# Redesigning a minibinder against a sigma-70 family RNA polymerase sigma factor

Target sequence: MDRIEYLMKNYSDVKLKFSLVENQLLNFRPISEESVIQSLVYEKPDMERVKTSQTNSRSENIALSFREKLEKENKEYWDSLMACYHFLKTELEFFESMVNLIPDDLKQFAKDLIFNEMSWDDISSHYEISRSTISYRKRKVHQQLKKCYGWMSRNIDLDESAFQIPLSN

Starting binder sequence: SYFNTPEGRKRLKKYLKFLILLVPKAFMQLPDFTPEDGDRLFEILKQVLAENPNESEEVVKEKLSKAQEDFVKEKKEENQ

The two are predicted to dock like this:
């Protein structure tokens, strides 16, 4: 199953995933201070009993290690969410734009199949067409989208060398 | 080339979203449209952009749309 066929079949699932990632970014919850401290203590199970001054130095070292670990883990998590968000946003925005460019004779059929998730029975009843005609029209939609994605992968957003435009600073 | 300058790159970025809709539109309008045709159309659209540095965004978009329409019309005539 190619990317385009996957998007045509699973649009609502991809859209849901995007919404979930967006929600996680909006409600970003940093890794808790308690969880990190407990992890550091657990990973050092042989904590020797030391003098009070040495005990204070060990607590300070745990606190310093906590802040470094917290910063790193929160940054990595945030970066991963942001990368996923941008990937899904780009995929969905381009796919939606291409479906909206489909010629009027197939555009509403494509929207009903992909965006509105009408079953083939619903489409057959609504358009008064056979399942073989549905299959034919779906293939036509897929072929039109495939040509656009083929060109895009050579020139825009998928291969920055094809743009020959350095990023501005 | 104009698009190798900072001004040219900034201008291309400004219109890029619009340009990437016009080329796929031609693929939808012409059954025999090839990736090479897409490359030619994209170069034509970049040239229109470079030749109209002082026009409003609205006028530039109108000229870009017209260039796409003219390219599609010429390709239809070639294909009979």
């Amino acid at each position: 199953m190619d990317r385009i066929e996957y998007l045509m079949k699973n649009y609502s699932d991809v859209k849901l995933k995007f919404s979930l990632v967006e929600n996680q970014l909006l409600n970003f919850r940093p890794i808790s201070e308690e969880s990190v401290i407990q992890s550091l203590v657990y990973e050092k199970p042989d904590m020797e009993r030391v003098k009070t001054s040495q005990t204070n130095s060990r607590s300070e070292n745990i606190a310093l290690s906590f802040r470094e670990k917290l910063e790193k883990e929160n940054k990595e998590y945030w970066d991963s969410l942001m990368a996923c968000y941008h990937f899904l946003k780009t995929e969905l925005e381009f796919f939606e734009s291409m479906v909206n460019l489909i010629p009027d004779d197939l555009k509403q059929f494509a929207k009903d199949l992909i965006f509105n998730e009408m079953s083939w029975d619903d489409i057959s009843s609504h358009y008064e067409i056979s399942r073989s005609t549905i299959s034919y029209r779906k293939r036509k939609v897929h072929q039109q989208l495939k040509k656009c994605y083929g060109w895009m992968s050579r020139n825009i957003d998928l291969d920055e060398s094809a743009f020959q435009i350095p990023l501005s600073n | 080339s104009y698009f190798n300058t900072p001004e040219g790159r900034k201008r291309l970025k400004k219109y890029l979203k619009f340009l990437i809709l016009l080329v796929p539109k031609a693929f939808m309008q012409l059954p025999d449209f090839t990736p090479e045709d897409g490359d030619r159309l994209f170069e034509i659209l970049k040239q229109v952009l470079a030749e109209n540095p002082n026009e409003s965004e609205e006028v530039v978009k109108e000229k870009l749309s017209k260039a796409q329409e003219d390219f599609v019309k010429e390709k239809k005539e070639e294909n009979q």

Every structure and outcome here was predicted by a model, and none has been tested in an experiment.

## Step 1: Leu12His, Phe27Thr and Gly38Leu

Made together, Leu12His, Phe27Thr and Gly38Leu underperformed the starting design in silico. The model could no longer place the binder reliably on the target.

In the starting complex, Phe27 in the binder's first helix lay against the target's Lys147, Cys148 and Trp151. Gly38 in the second helix only grazed Trp151, and Leu12 had no consistent contact. Threonine offers much less nonpolar surface than phenylalanine, and leucine may crowd a spot that held no side chain, but the combination cannot show which mattered. The starting design remained the incumbent, the best design so far.

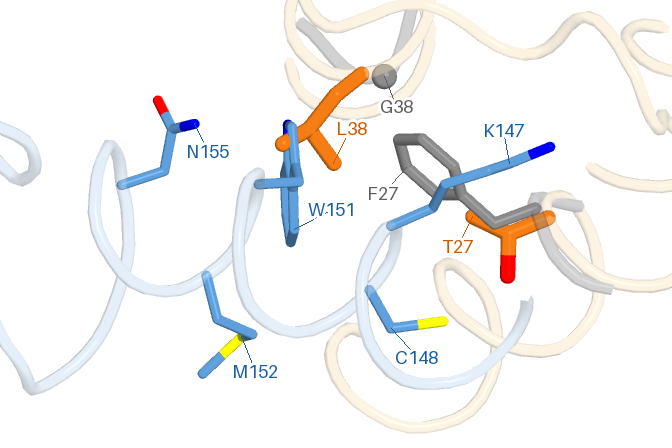
Phe27Thr and Gly38Leu overlaid on the incumbent's pose near target Lys147, Cys148 and Trp151, with old side chains gray, new ones orange and target residues blue. Here and below, any dashes link polar atoms that lie close in one sampled model; only those that persist from model to model count as bonds in the text.

## Step 2: Lys17Phe

Lys17Phe performed about the same as the incumbent in silico. Lys17, in the binder's first helix, had made no lasting contact, whereas the new ring rested on the target's Glu93 and Phe94. Meanwhile, binder Phe27 lost touch with Cys148, and binder Met28 with Gln144. The gain and the losses may have cancelled, and the replacement was not kept.

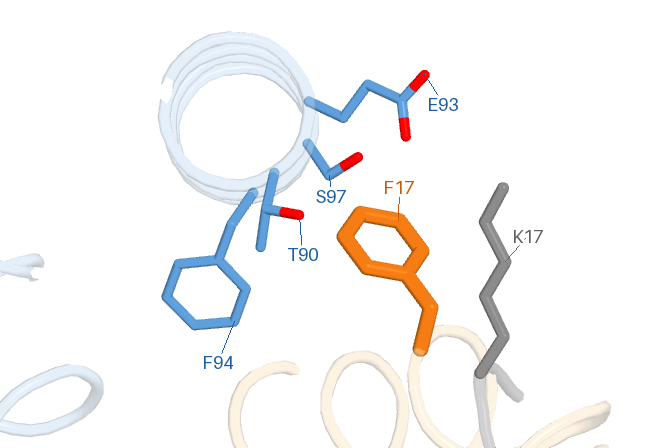
Lys17Phe beside target Thr90, Glu93, Phe94 and Ser97.

## Step 3: Arg9Leu

With Arg9Leu, the design again ran level with the incumbent in silico. Neither side chain at this first-helix position engaged the target consistently, which fits the neutral result. Elsewhere, binder Phe27 parted from target Cys148, Met28 from Gln144, and Asp39 from its salt bridge with Arg154, without an evident net cost. The incumbent stayed.

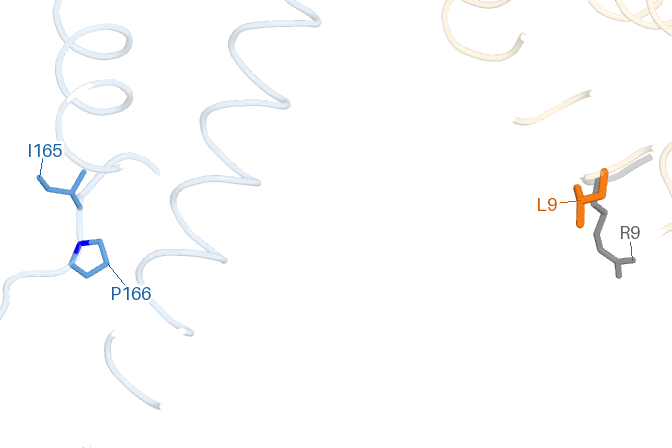
Arg9Leu with target Ile165 and Pro166.

## Step 4: Lys17Phe, Ile20Pro and Pro24Phe

The combination of Lys17Phe, Ile20Pro and Pro24Phe outperformed the incumbent in silico by a wide margin.

All three lie along one face of the binder's first helix. Where Lys17 had contributed no regular contact, Phe17 covered the target's Thr90, Glu93 and Phe94. Ile20 had rested on Met152 and Ile156, while Pro20 met Phe94 and Trp151. Pro24 had reached only Met98 and Cys148. Phe24 kept those partners and added Phe94, Trp151 and Met152.

Aromatic and sulfur-containing side chains make a good bed for a phenyl ring, so Phe24 plausibly filled a hydrophobic hollow that proline had left partly empty, with the compact Pro20 perhaps leaving it room. Lys17Phe had not helped alone, but the individual shares of the gain remain unknown. All three replacements were carried forward in the new incumbent.

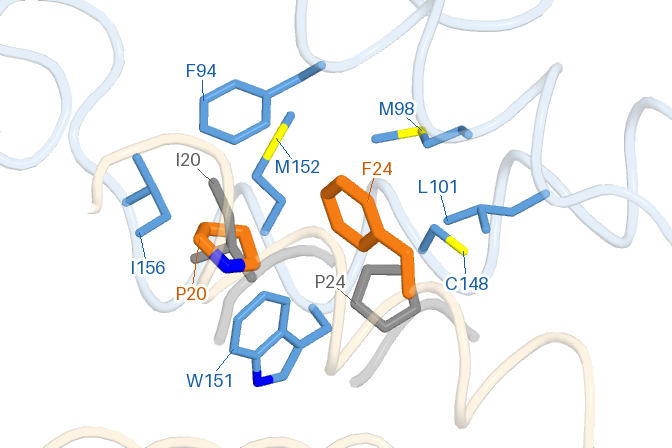
Pro24Phe and Ile20Pro among target Phe94, Met98, Cys148, Trp151, Met152 and Ile156.

## Step 5: Asp39Leu

Asp39Leu underperformed the incumbent heavily in silico, leaving no dependable model of the complex. From the binder's second helix, Asp39 had formed hydrogen bonds with the target's Trp151 and Asn155 and a salt bridge with Arg154. Leucine is of similar size but can neither accept hydrogen bonds nor pair with a positive charge, which probably explains the loss. Aspartate was retained.

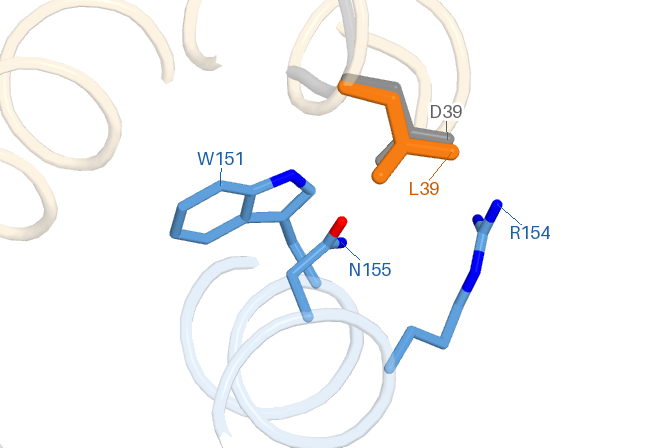
Asp39Leu superimposed on the incumbent's pose, next to target Trp151, Arg154 and Asn155.

## Step 6: Gln68Leu

Gln68Leu outperformed the incumbent in silico. Position 68 lies in the binder's third helix, and neither glutamine nor leucine held a contact with the target, so the interface does not explain the gain. Leucine may have steadied the binder's own fold, though that is conjecture. This variant became the incumbent.

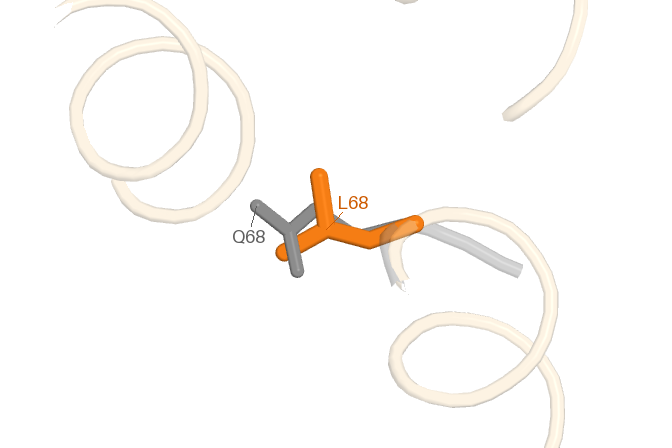
Gln68Leu, with no target residue near enough to be drawn.

## Step 7: Asp39Ser

The Asp39Ser variant badly underperformed the incumbent in silico and could not be positioned with any certainty. Serine can form hydrogen bonds, but it is shorter than aspartate and uncharged. Taken with the leucine result, this suggests that polarity alone was insufficient: the target's Trp151, Arg154 and Asn155 seemed to call for a carboxylate with the reach to engage them together. The replacement was discarded.

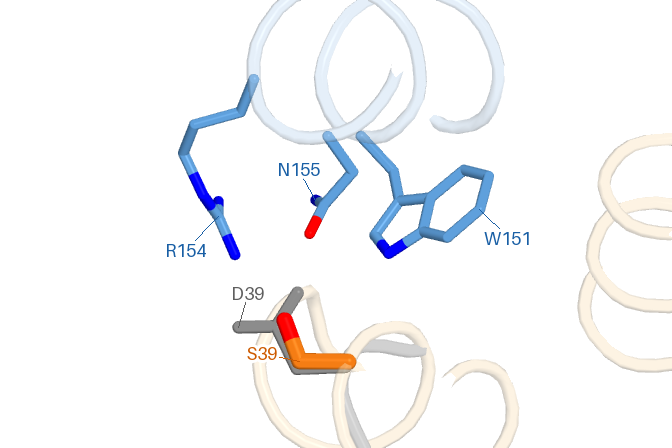
Asp39Ser laid over the incumbent's pose, facing target Trp151, Arg154 and Asn155.

## Step 8: Leu21Ser

Introducing Leu21Ser made the design underperform sharply in silico. In the incumbent, Leu21 of the first helix leaned against the target's Leu101. With serine, the model found no convincing arrangement of the two proteins. A small hydroxyl group is a poor partner for leucine, and serine also favors helices less, so the contact or the helix may have suffered. Leu21 stayed.

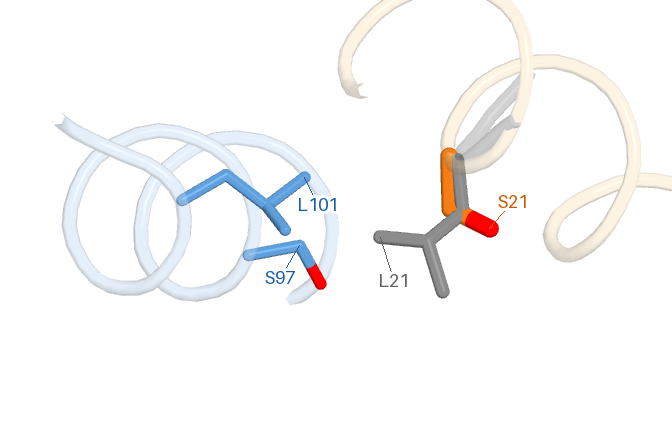
Leu21Ser mapped onto the incumbent's pose, near target Ser97 and Leu101.

## Step 9: Leu16Gln, Phe27Ala and Phe42Ala

Together, Leu16Gln, Phe27Ala and Phe42Ala greatly underperformed the incumbent in silico, and the binder's placement became uncertain.

Binder Leu16 had only brushed the target's Phe94 and Ile156. Phe27 had covered Lys147, Cys148 and Trp151, while Phe42 in the second helix had met Trp151 and Ile156. Cutting both rings back to methyl groups probably stripped away much of the nonpolar surface around Trp151, although no single replacement can be blamed. None was kept.

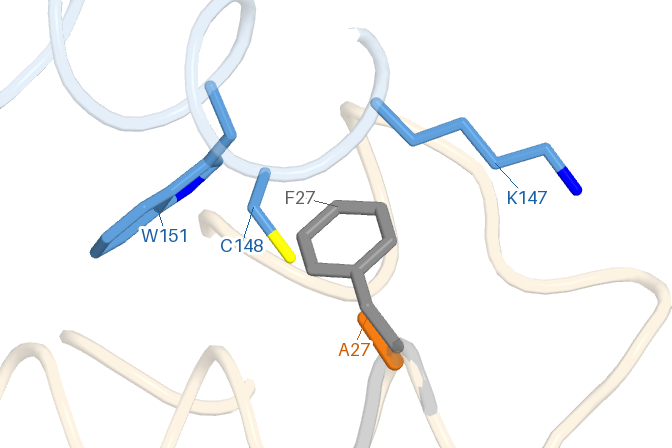
Phe27Ala overlaid on the incumbent's pose, with target Lys147, Cys148 and Trp151.

## Step 10: Phe27Trp

Phe27Trp underperformed by a large margin in silico, yielding no trustworthy complex. Tryptophan preserved the aromatic character of binder position 27, but its larger ring may not have fitted where phenylalanine lay against the target's Lys147, Cys148 and Trp151. Threonine and alanine had also fared poorly here, albeit alongside other replacements, which is consistent with a site sized for phenylalanine. The incumbent was unchanged.

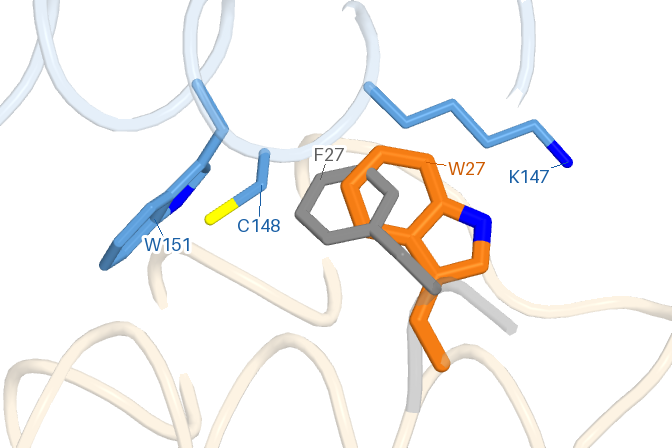
Phe27Trp alongside target Lys147, Cys148 and Trp151.

## Step 11: Phe24His

In silico, Phe24His underperformed the incumbent severely. The binder's Phe24 had nestled among the target's Phe94, Met98, Cys148, Trp151 and Met152, and with histidine the predicted binding mode became unreliable. Histidine is also a flat ring, but its nitrogens are costly to bury without hydrogen-bond partners. Since the nonpolar proline had been tolerated here in the starting design, polarity was a likely cause. Phe24 was retained.

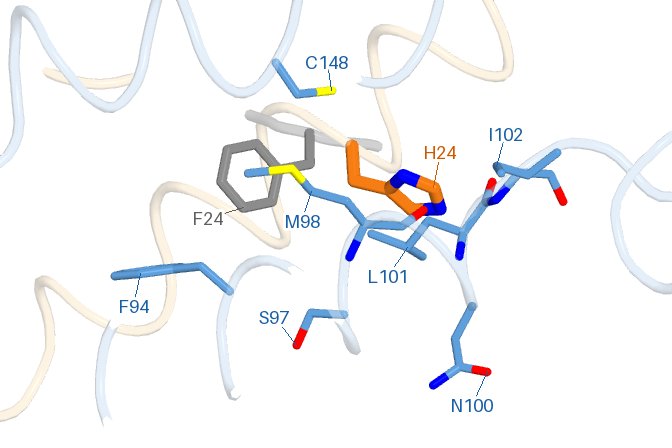
Phe24His superimposed on the incumbent's pose, near target Phe94, Met98, Leu101 and Cys148.

## Step 12: Phe17Trp, Gly38Ala and Asp39Tyr

A variant carrying Phe17Trp, Gly38Ala and Asp39Tyr strongly underperformed in silico and had no well-defined position on the target.

It enlarged the ring that had covered the target's Thr90, Glu93 and Phe94, added a methyl group where Gly38 had skimmed Trp151, and removed the carboxylate serving Trp151, Arg154 and Asn155. The earlier single replacements of Asp39 make tyrosine the leading suspect, but the other two were not tested separately. The incumbent stood.

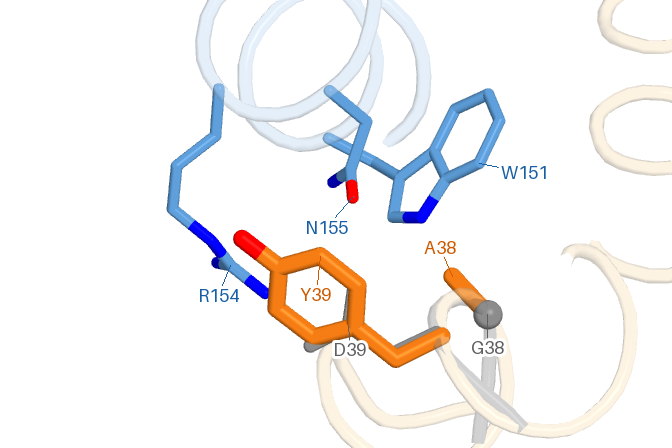
Asp39Tyr and Gly38Ala laid over the incumbent's pose, beside target Trp151, Arg154 and Asn155.

## Step 13: Pro20Gln, Pro35Gln and Gly38Tyr

Pro20Gln, Pro35Gln and Gly38Tyr jointly underperformed the incumbent by a long way in silico. The model did not settle on a credible complex.

Binder Pro20 had sat against the target's Phe94, Trp151 and Ile156, a nonpolar setting that probably suits an amide poorly. In the second helix, Pro35 had lightly touched Trp151 and Arg154, and Gly38 had just reached Trp151, where a tyrosine might clash. These possible causes could not be separated, and all three replacements were dropped.

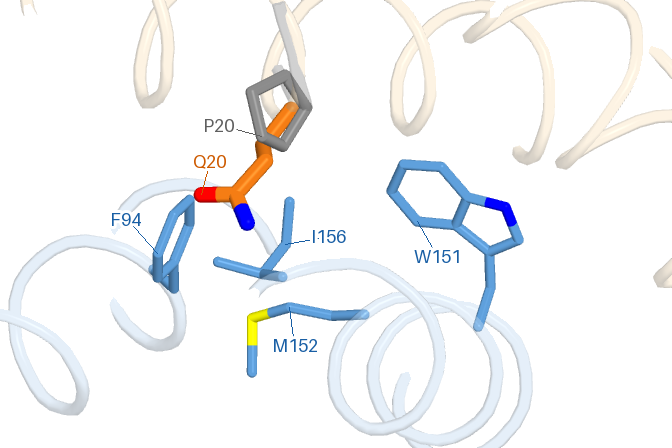
Pro20Gln mapped onto the incumbent's pose, among target Phe94, Trp151, Met152 and Ile156.

## Step 14: Phe17Pro, Pro20Met and Phe24Pro

With Phe17Pro, Pro20Met and Phe24Pro, the design underperformed dramatically in silico, and its docking became doubtful.

Gone were the Phe17 ring over the target's Thr90, Glu93 and Phe94, and the Phe24 ring in the hollow around Met98, Cys148 and Met152. A longer, flexible methionine took the place of Pro20 beside Phe94, Trp151 and Ile156. Proline had occupied position 24 in the starting design, so the loss of both rings, perhaps with helix distortion at position 17, seems likelier than that proline alone as the cause. The incumbent was kept.

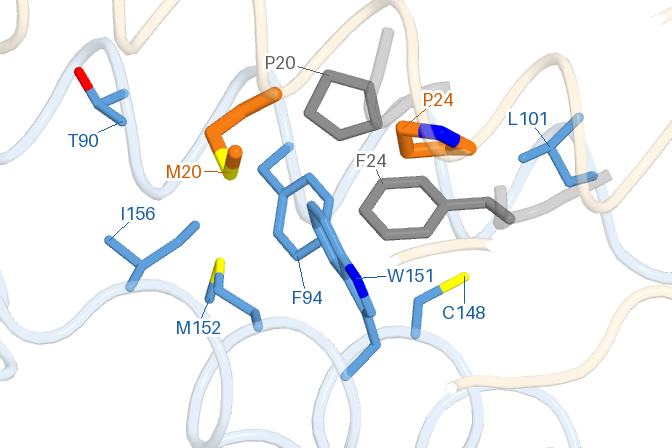
Phe24Pro and Pro20Met near target Phe94, Leu101, Cys148, Trp151, Met152 and Ile156.

## Step 15: Pro35Asp, Phe42Leu and Lys75Met

Combining Pro35Asp, Phe42Leu and Lys75Met gave a design that underperformed markedly in silico. Here the binder shifted on the target.

Asp35 formed a salt bridge with the target's Lys147, replacing proline's glancing contacts with Trp151 and Arg154. Leu42 met Asn155, whereas Phe42 had lain against Trp151 and Ile156. Position 75, in the third helix, had no regular contact before or after.

In the new orientation, binder Arg9 hydrogen-bonded to the backbone of target Asp157, Leu12 reached Ile156, and Leu16 reached Leu158. However, Phe17 left Glu93, and both Pro20 and Phe24 left Phe94. The new peripheral contacts apparently did not make up for the lost central packing, and the variant was set aside.

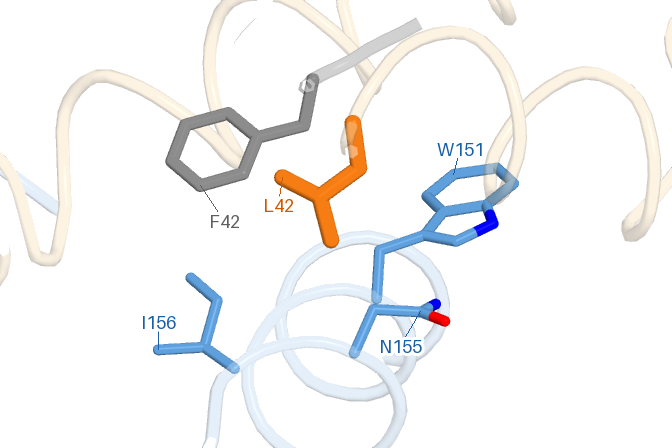
Phe42Leu with target Trp151, Asn155 and Ile156.

## Step 16: Glu36Phe

Glu36Phe underperformed the incumbent substantially in silico, with no reliable placement of the binder. Glu36, in the second helix, had made only marginal contact with the target's Arg154, too little to explain so large a drop. Its negative charge may have complemented that arginine, or an exposed phenyl ring may have disturbed the binder. Glutamate stayed.

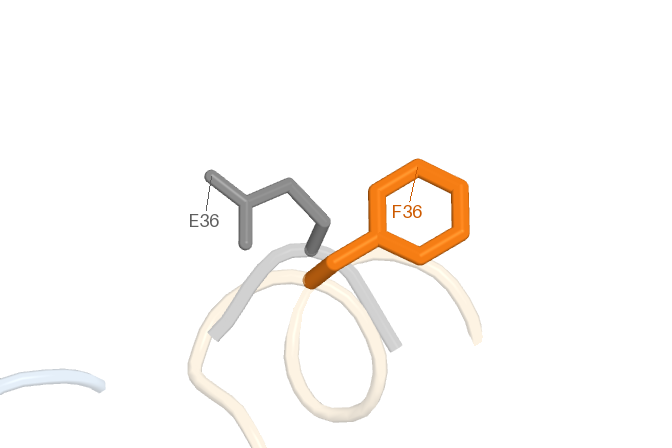
Glu36Phe overlaid on the incumbent's pose, with no target residue close enough to be shown.

## The resulting design

The best design was the incumbent from step 6, carrying Lys17Phe, Ile20Pro, Pro24Phe and Gln68Leu. It far outperformed the starting design in silico, and its interface was predicted with confidence.

Final binder sequence: SYFNTPEGRKRLKKYLFFLPLLVFKAFMQLPDFTPEDGDRLFEILKQVLAENPNESEEVVKEKLSKALEDFVKEKKEENQ

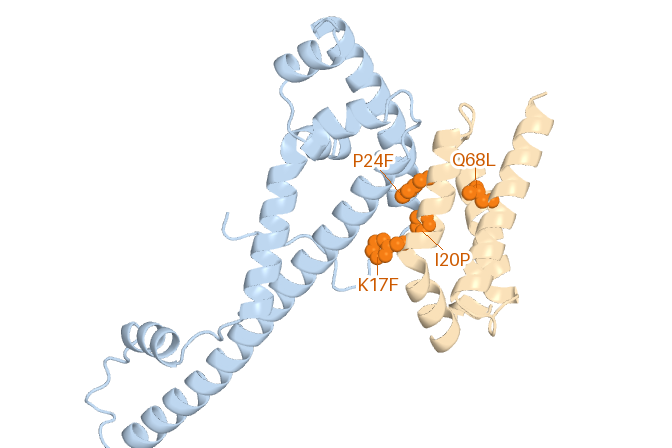
The whole final complex, with the target pale blue, the binder pale orange and the side chains that differ from the start as orange spheres.

## What the predictions favor against this target

The predictions favor a nonpolar face on the binder's first helix. At its center, Phe24 filled the hollow formed by the target's Phe94, Met98, Cys148, Trp151 and Met152. Phe17 and the compact Pro20 extended the coverage of Phe94, and these three were beneficial as a set. Leu21, Lys25 and Met28 lined the target's Leu101, with Met28 also reaching Ile102, Pro103 and Gln144.

The target's Trp151 linked the binder's two interface helices, contacting Pro20, Val23, Phe24, Phe27 and Phe42. Beside this nonpolar cluster, the predictions favor aspartate at binder position 39, hydrogen-bonded to Trp151 and Asn155 and paired with Arg154. Away from the interface, leucine was preferred to glutamine at position 68.

The clearest things to avoid are a polar side chain at binder position 21 or 24, a larger ring at 27, loss of the carboxylate at 39, and phenylalanine in place of Glu36. Shrinking Phe27 or Phe42 and enlarging Gly38 also look unfavorable, though these were tested only in combinations. New contacts at the rim are not expected to improve binding if they come at the cost of the packing around the target's Phe94 and Trp151.